Interviewer: The target is an HD domain-containing protein from Leptospira.

Target sequence: MNRVFLDSWKDGIQLLKDLKASRSLINHHELVIETAEKILDRLPTVVKHLIDRDSVLIGCSVHDIGKIIKPAEENKPGKNHELAGRDLLLSLGISPKIARYCMIHSLPEEKLYLEELFVGIADNLWKGSRDLTKELCFYQKSTALLNHKDELLFKKLDDVFERISDENFRSYKEYLKVNRVSV

Starting binder: MSRLERMRRRGGAAAMVLYFRAVGELALEGSSAGISEEDIERGRRILRRYAERHDIDIDVDDLVDAVVEEVER

Predicted starting complex, target first:
């Protein structure tokens, strides 16, 4: 099996294309990447410095790759695609760290790393939804890593997520009207 | 067991989210002279709307009272 190297999110998108991912699946990953970039641009600097930008954008680009293997889960609930995605990336020689991004909804939030929580947050915010549990865990792990209390940090993060959620919800509604997709 | 701990037990993650948001809101409105009743009431209105928006079923008034006590320590 050929080895694959992911140096950027663009390589992740190209991998999806090479594996014949649907246009809808590719578009989903692109919207999650765009949302992740919005978050990174607006995070407090001390929190942004905790996050490897390239790693999380690569994670966003492949997090749902298992839906190529489990196409029945592309448009309905299920978690079989998460295991399939992780196993696919591992079979291509991609590191366990990157492959773990496929598992972000299968693992308990307390077992997720900061960057995995970040990808999970973006995976909800792209359509204007909030995952408050992952956001809380993200705040708590950030605080632990910063080794001091900032009583305003939760509000600062929450404000960032709320603003992006509102912006993306308006865009998502317009996307659905143009593409005639039911919600 | 403190009021806050009881709220955390009943509400889990949702209670913790509302709590941390309240700390942020009330810390911004506090002063060296303490938090005025006007600031507290403004905080209650903000936090009630927040709880409604996110479907958080927590007694906001009890939560705010507990946070005010903690912030003023």
């Amino acid at each position: 099996m050929n080895r694959v190297f992911l140096d950027s999110w663009k390589d992740g998108i190209q991998l999806l294309k090479d594996l014949k991912a649907s246009r809808s699946l590719i578009n989903h990953h692109e919207l999650v990447i765009e949302t992740a970039e919005k978050i990174l641009d607006r995070l407090p600097t001390v929190v942004k410095h905790l996050i490897d930008r390239d790693s999380v954008l690569i994670g966003c680009s492949v997090h749902d790759i298992g839906k190529i293997i489990k196409p029945a889960e592309e448009n309905k609930p299920g978690k079989n695609h998460e295991l399939a995605g992780r196993d696919l990336l591992l079979s291509l020689g991609i590191s366990p760290k990157i492959a773990r991004y496929c598992m972000i909804h299968s693992l308990p939030e307390e077992k997720l790393y900061l960057e995995e929580l970040f990808v999970g947050i973006a995976d909800n915010l792209w359509k204007g939804s909030r995952d408050l549990t992952k956001e809380l865990c993200f705040y708590q792990k950030s605080t632990a890593l910063l080794n001091h209390k900032d009583e305003l940090l939760f509000k600062k993060l929450d404000d960032v997520f709320e603003r992006i959620s509102d912006e993306n919800f308006r865009s998502y509604k317009e996307y659905l009207k143009v593409n005639r997709v039911s919600v | 067991m403190s009021r806050l701990e009881r709220m955390r037990r009943r509400g889990g993650a949702a209670a913790m989210v509302l709590y941390f948001r309240a700390v942020g809101e009330l810390a911004l409105e506090g002063s060296s002279a303490g938090i005025s009743e006007e600031d507290i009431e403004r905080g209650r209105r903000i936090l009630r709307r927040y709880a409604e928006r996110h479907d958080i079923d927590i007694d906001v008034d009890d939560l705010v009272d507990a946070v005010v006590e903690e912030v003023e320590r």

Designer: Every structure and binding outcome here is a prediction, with no measured affinity behind it.

Interviewer: The first mutant changes binder helix 2: F to L at position 20, R to K at 21 and G to M at 24. F20 rests on target L136, Y139 and F154. R21 lies against target F154 and K155 and forms salt bridges with D158 and D159, while G24 grazes E151, L152 and K155. Which way does predicted binding move?

Designer: Downward, so the starting design remains the incumbent, our best so far. M24 reaches target K155, but L20 loses L136 and K21 keeps only the D158 bridge. Leucine may cover that hydrophobic patch less well than a ring, though the three effects can't be separated.

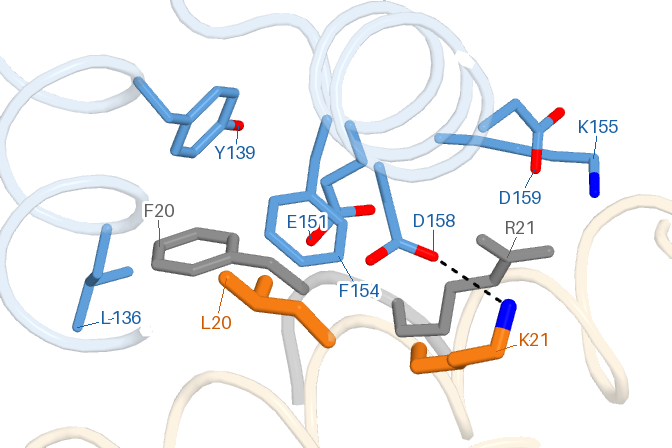
F to L at position 20 and R to K at 21, with old side chains gray, new ones orange and target residues, including L136, F154 and D158, blue. Dashes in these pictures mark polar contacts in a single prediction; some don't hold up in repeat predictions, and the text doesn't count them.

Interviewer: Next come V to M at position 17, R to M at 21 and R to P at 53. V17 touches target L132, L136 and F154, and R53, in helix 3, pairs with target E162 and D166. How does predicted binding compare?

Designer: It is far worse, with no reliable placement on the target. Two positive charges facing acidic residues disappear, and proline probably disturbs the helix.

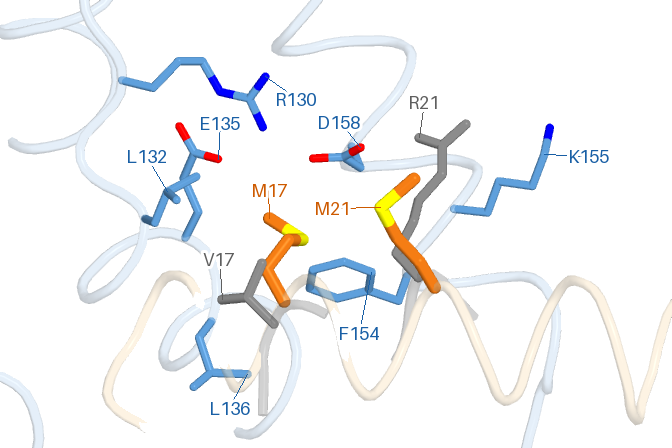
R to M at position 21 and V to M at 17, overlaid on the earlier pose near target L132, F154 and D158.

Interviewer: Take F to M at position 20, E to I at 25 and L to F at 28. In helix 2, E25 leans on target K155 and L28 on L152. Do they help or hurt?

Designer: They hurt badly in the prediction, leaving the pose uncertain. Losing the ring at 20 or the acid beside target K155 could be responsible.

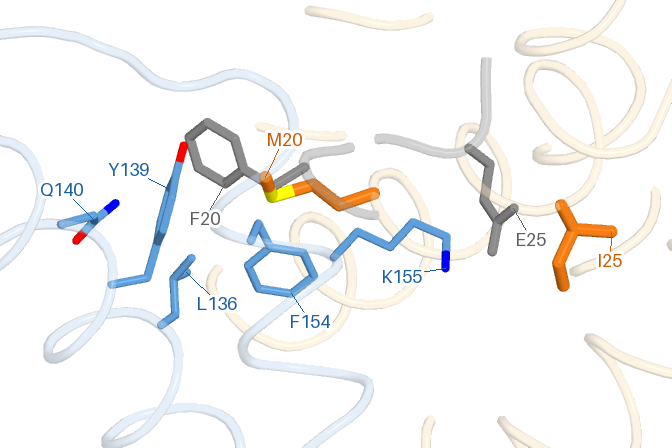
F to M at position 20 and E to I at 25, near target Y139, F154 and K155.

Interviewer: Y50, in helix 3, lies against target D158 and hydrogen-bonds to it. With Y to D at position 50, is modelled binding tighter, looser or the same?

Designer: Much looser, and no dependable complex emerges. Aspartate probably fails because it is short, cannot ordinarily donate that hydrogen bond, and brings negative charge toward another acid.

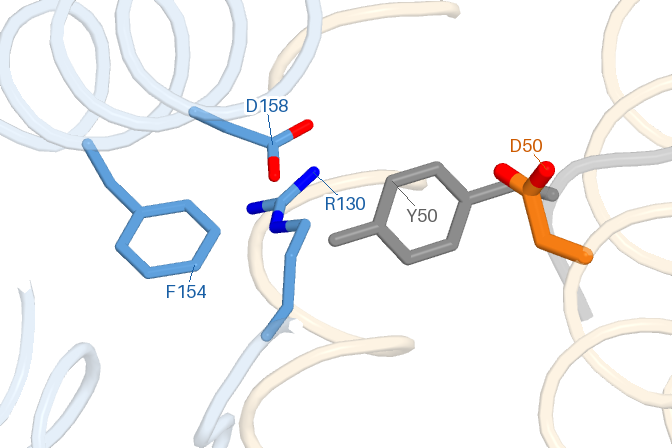
Y to D at position 50, near target R130, F154 and D158.

Interviewer: Now A to P at position 15, V to R at 23, G to A at 24 and L to K at 28, all in helix 2. A15 has no lasting target contact, and V23 touches target E151. Where does predicted binding go?

Designer: Down. R23 gains a salt bridge with target E151, and A24 meets E151 and K155, but K28 loses L152. That loss, or proline straining the helix, may outweigh the gains.

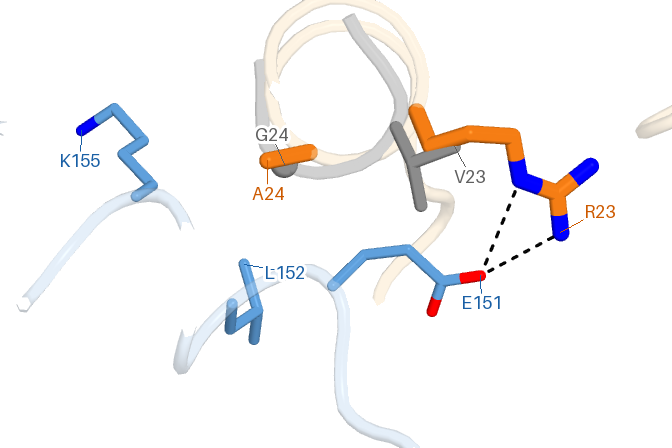
G to A at position 24 and V to R at 23, near target E151, L152 and K155.

Interviewer: G to D at position 24, E to P at 25 and R to K at 53 alter the residues facing target E151, K155 and E162. How does this mutant compare?

Designer: It is predicted to bind far worse, without a trustworthy pose. K53 preserves the charge, but an acid near target E151 and a helix-breaking proline are both plausible liabilities.

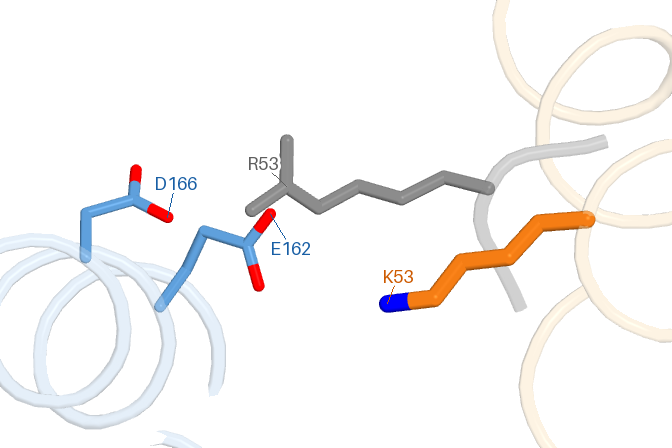
R to K at position 53, overlaid on the earlier pose beside target E162 and D166.

Interviewer: Consider A to H at position 13, V to Y at 17, R to K at 21 and R to Q at 53. A13, in helix 2, only brushes target T133 and L136. Help or hurt?

Designer: They hurt predicted binding greatly, and the placement is unresolved. Tyrosine may crowd the space valine fills, and neutral glutamine cannot form salt bridges with target E162 and D166.

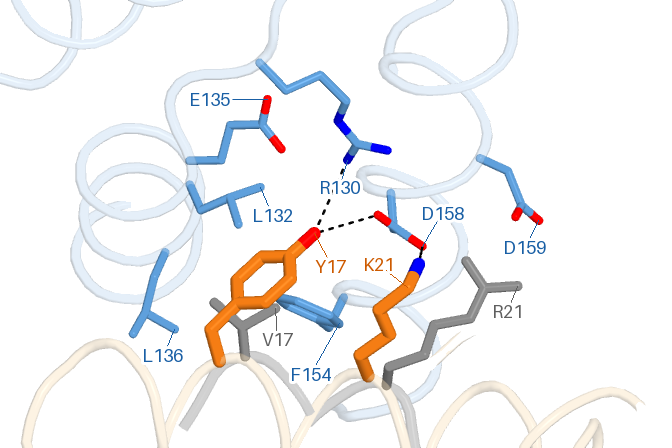
V to Y at position 17 and R to K at 21, near target L132, L136 and D158.

Interviewer: Next, in helix 2, are M to Q at position 16, R to K at 21, A to I at 27 and L to A at 28. M16 touches target L136, while A27 skims E151 and L152. Your verdict?

Designer: Tighter, by prediction, and this becomes the incumbent. Q16 keeps target L136 and hydrogen-bonds to Q140. K21 holds F154, D158 and D159 without arginine's close approach to the positive K155. I27 settles against E151 and L152, A28 meets K155, and binder E25 now forms a salt bridge with K155, although it also nears the acidic D159. Better packing and charge pairing may both contribute. K21 also appears in weaker mutants, so it can't simply take the credit.

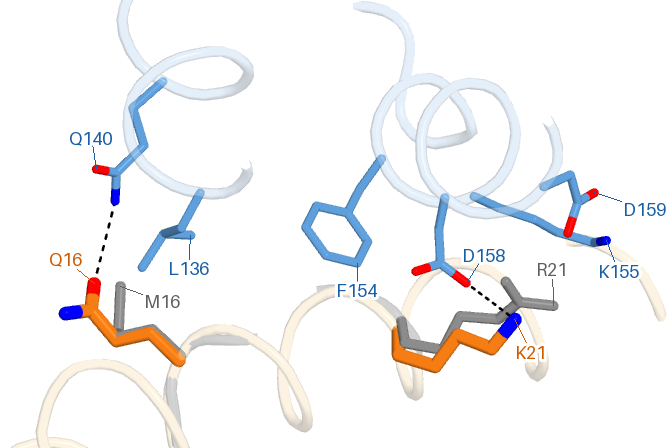
R to K at position 21 and M to Q at 16, near target L136, Q140, D158 and D159.

Interviewer: R44, in helix 3, makes no persistent target contact. Which way does predicted binding move with R to K at position 44?

Designer: Upward, and K44 is carried forward. It makes no steady contact either, and Q16 loses its hydrogen bond to target Q140, so the contacts don't explain the gain.

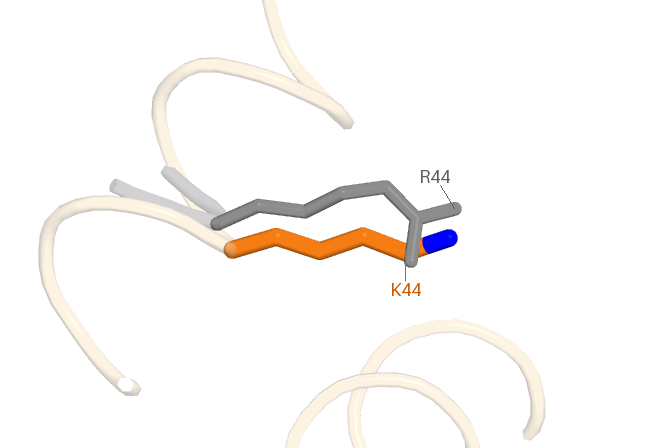
R to K at position 44, with no target residue close enough to draw.

Interviewer: In this incumbent, V23 only grazes target E151. How does V to L at position 23 compare?

Designer: Predicted binding is comparable, so valine stays. L23 has no stable target contact, suggesting that this position contributes little.

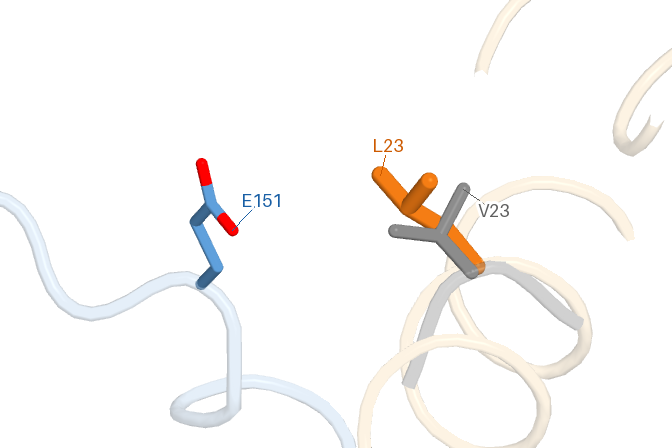
V to L at position 23, beside target E151.

Interviewer: Try R to E at position 10, E to M at 29 and E to L at 72, in helices 1, 2 and 4. None of the old residues steadily touches the target. Help or hurt?

Designer: They help in the prediction, and all three join the incumbent. The new residues also lack lasting contacts. An effect on the binder's own fold is possible, but the interface offers no explanation.

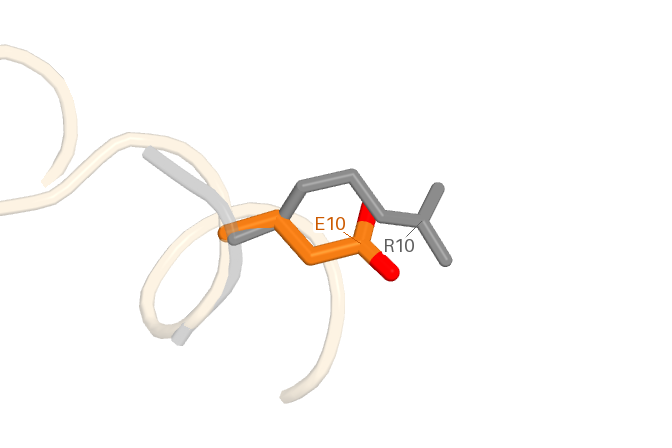
R to E at position 10, with no target residue near enough to show.

Interviewer: Now Q to I at position 16, F to R at 20, K to R at 21 and E to V at 25. The old residues touch target L136, Y139, F154, D158 and K155 between them. Tighter, looser or the same?

Designer: Far looser in the model, with no convincing pose. Likely costs are a charge on the hydrophobic patch under F20 and the loss of E25's salt bridge.

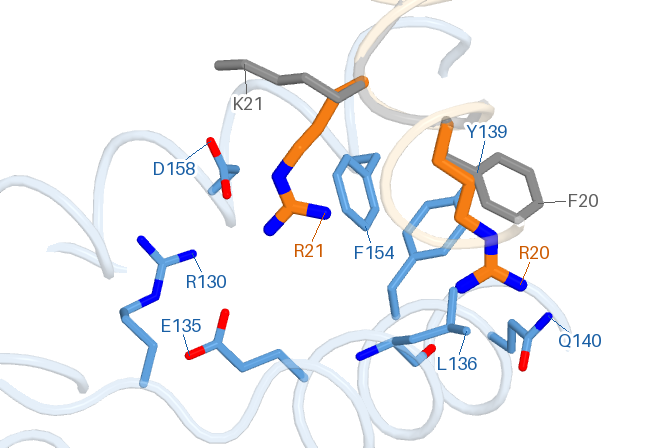
K to R at position 21 and F to R at 20, overlaid on the earlier pose near target Y139, F154 and D158.

Interviewer: What about E to L at position 25 alone? E25 pairs with target K155 but sits near D159. Where does predicted binding head?

Designer: Sharply down, with no reliable pose. Pairing with target K155 seems to matter more than any repulsion from D159, consistent with the poor showing of the mutants carrying isoleucine, proline or valine here.

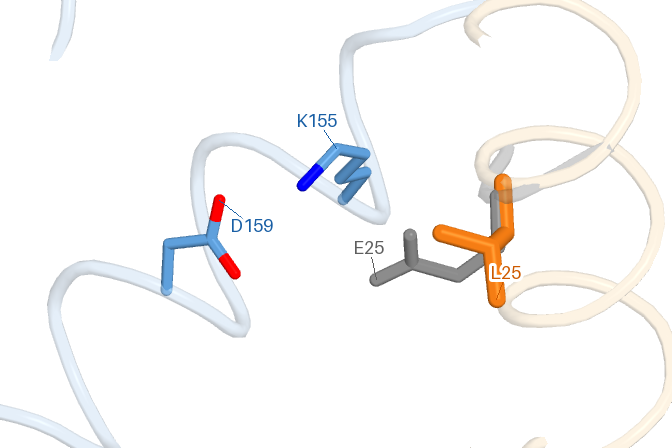
E to L at position 25, overlaid on the earlier pose beside target K155 and D159.

Interviewer: Take F to R at position 20, K to E at 21, R to E at 53 and H to N at 54. H54, in helix 3, rests on target R130 and L132. How does it compare with the incumbent?

Designer: Predicted binding is far worse, and the complex is uncertain. E21 and E53 probably repel target D158, E162 and D166, which the old residues attract, and the ring at 20 is gone too.

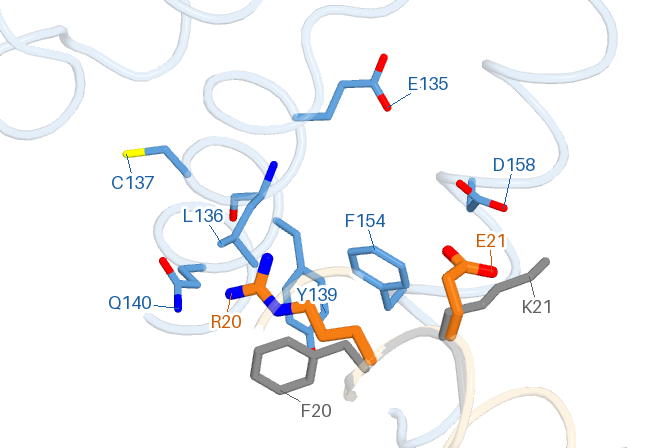
F to R at position 20 and K to E at 21, overlaid on the earlier pose near target L136, F154 and D158.

Interviewer: G24 still makes only glancing contact with target E151, L152 and K155. Does G to Q at position 24 help or hurt?

Designer: It hurts predicted binding severely. Yet Q24 hydrogen-bonds to target Y139 and the backbone of L153, F154 and K155, and presses against E151, L152 and F154. Binder I27 loses E151, but the contacts hardly explain so large a drop. Perhaps glycine lets the helix sit close, since every mutant replacing it so far fares worse.

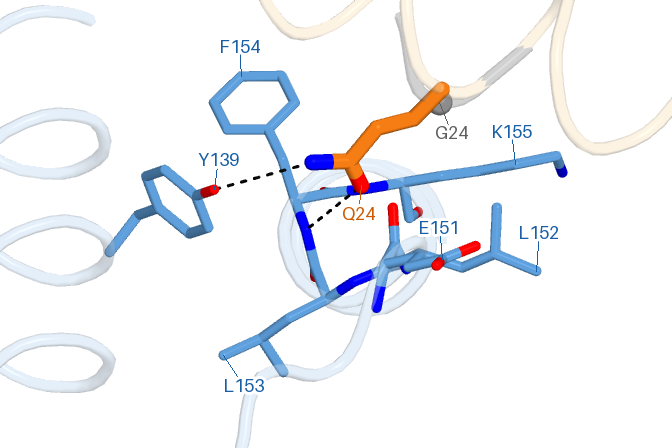
G to Q at position 24, near target Y139 and E151 through K155.

Interviewer: Next are G to A at position 24, I to A at 27, A to L at 28 and G to A at 43. I27 covers target E151 and L152, A28 touches K155, and G43, in helix 3, has no steady contact. Your verdict?

Designer: Looser, as modelled. A24 and L28 both meet target L152 and K155, and A43 makes no lasting contact. A27 retains only E151, and binder K21 moves near the like-charged K155. Losing glycine at 24 or bulk at 27 may be the cost.

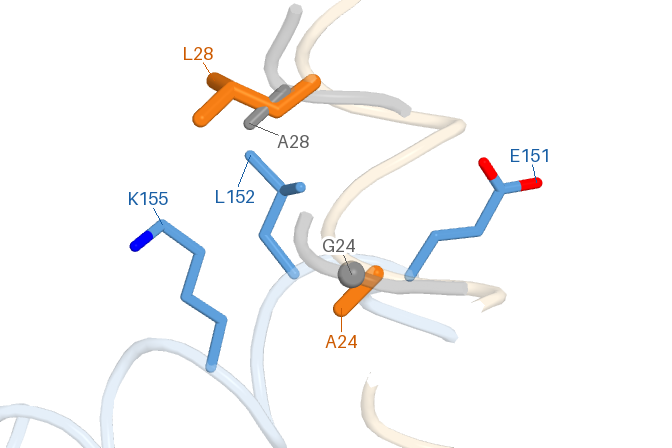
G to A at position 24 and A to L at 28, near target E151, L152 and K155.

Interviewer: I to N at position 27, Y to L at 50 and H to K at 54 replace residues touching target L152, D158 and R130, respectively. Which way does predicted binding move?

Designer: Steeply downward, with no dependable placement. Leucine cannot supply tyrosine's hydrogen bond, asparagine suits target L152 poorly, and lysine may repel R130. Any of these could contribute.

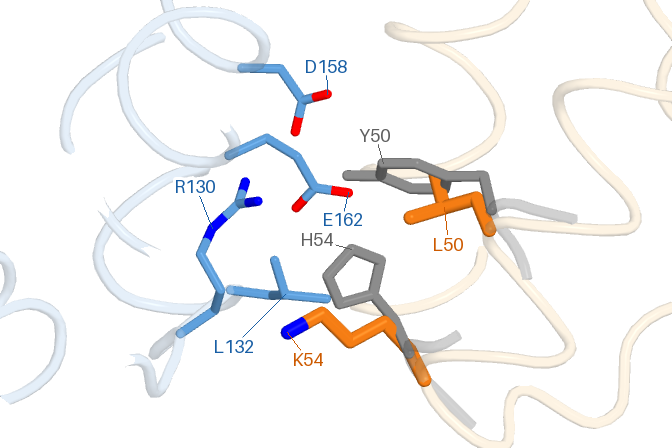
H to K at position 54 and Y to L at 50, overlaid on the earlier pose near target R130, L132 and D158.

Interviewer: Consider Q to M at position 16, L to S at 18 and I to L at 27. Q16 touches target L136, I27 touches E151 and L152, and L18, in helix 2, has no steady target contact. How does this compare?

Designer: It is predicted to bind far worse, in a different pose. M16 loses target L136, S18 just brushes it, and L27 only skims E151. The starting design also has M16, so I suspect the other two, perhaps because L18 supports the binder's fold.

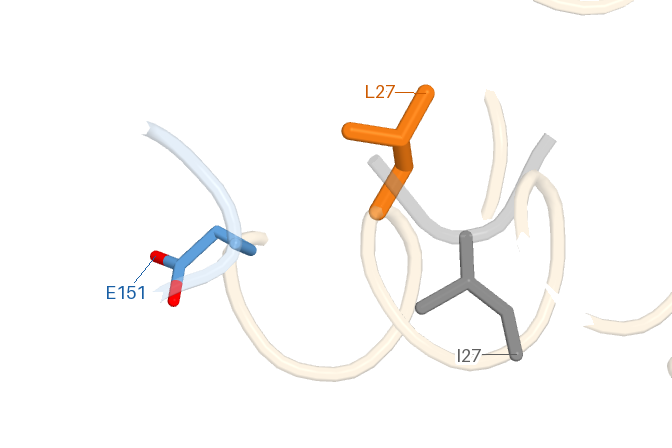
I to L at position 27 beside target E151, with the old binder overlaid on the new pose.

Interviewer: Which design is best overall?

Designer: The incumbent carrying E10, Q16, K21, I27, A28, M29, K44 and L72. It is predicted to bind far better than the start, with a confidently modelled interface.

Final binder: MSRLERMRREGGAAAQVLYFKAVGELIAMGSSAGISEEDIERGKRILRRYAERHDIDIDVDDLVDAVVEEVLR

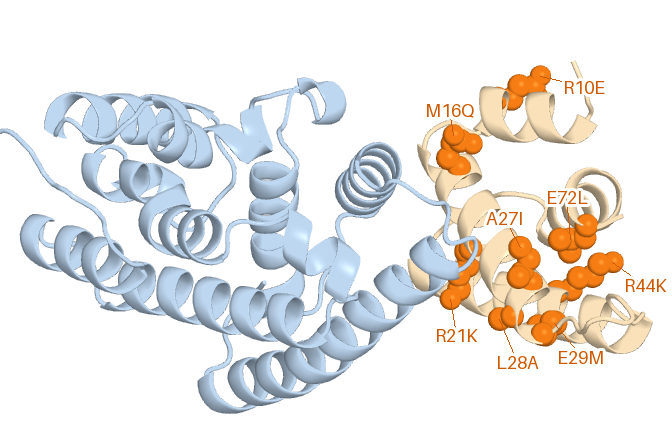
The final complex, with the target pale blue, the binder pale orange and side chains that differ from the start as orange spheres.

Interviewer: What does this target want from a binder?

Designer: The predictions favor hydrophobic V17 and aromatic F20 over the patch formed by target L132, L136, Y139 and F154, with Q16 alongside. They favor complementary charges: binder K21 against target D158, R53 against E162 and D166, and E25 against K155. Binder Y50 offers target D158 a ring and a hydrogen-bond donor, while H54 rests on R130 and L132. Near target E151, L152 and K155, the preferred combination is glycine at 24, isoleucine at 27 and alanine at 28.

Single substitutions argue most clearly against leucine at 25, aspartate at 50 and glutamine at 24. Combined ones also caution against helix prolines, a charge at 20 and acids facing the target's acids. Extra contacts alone don't ensure better predicted binding.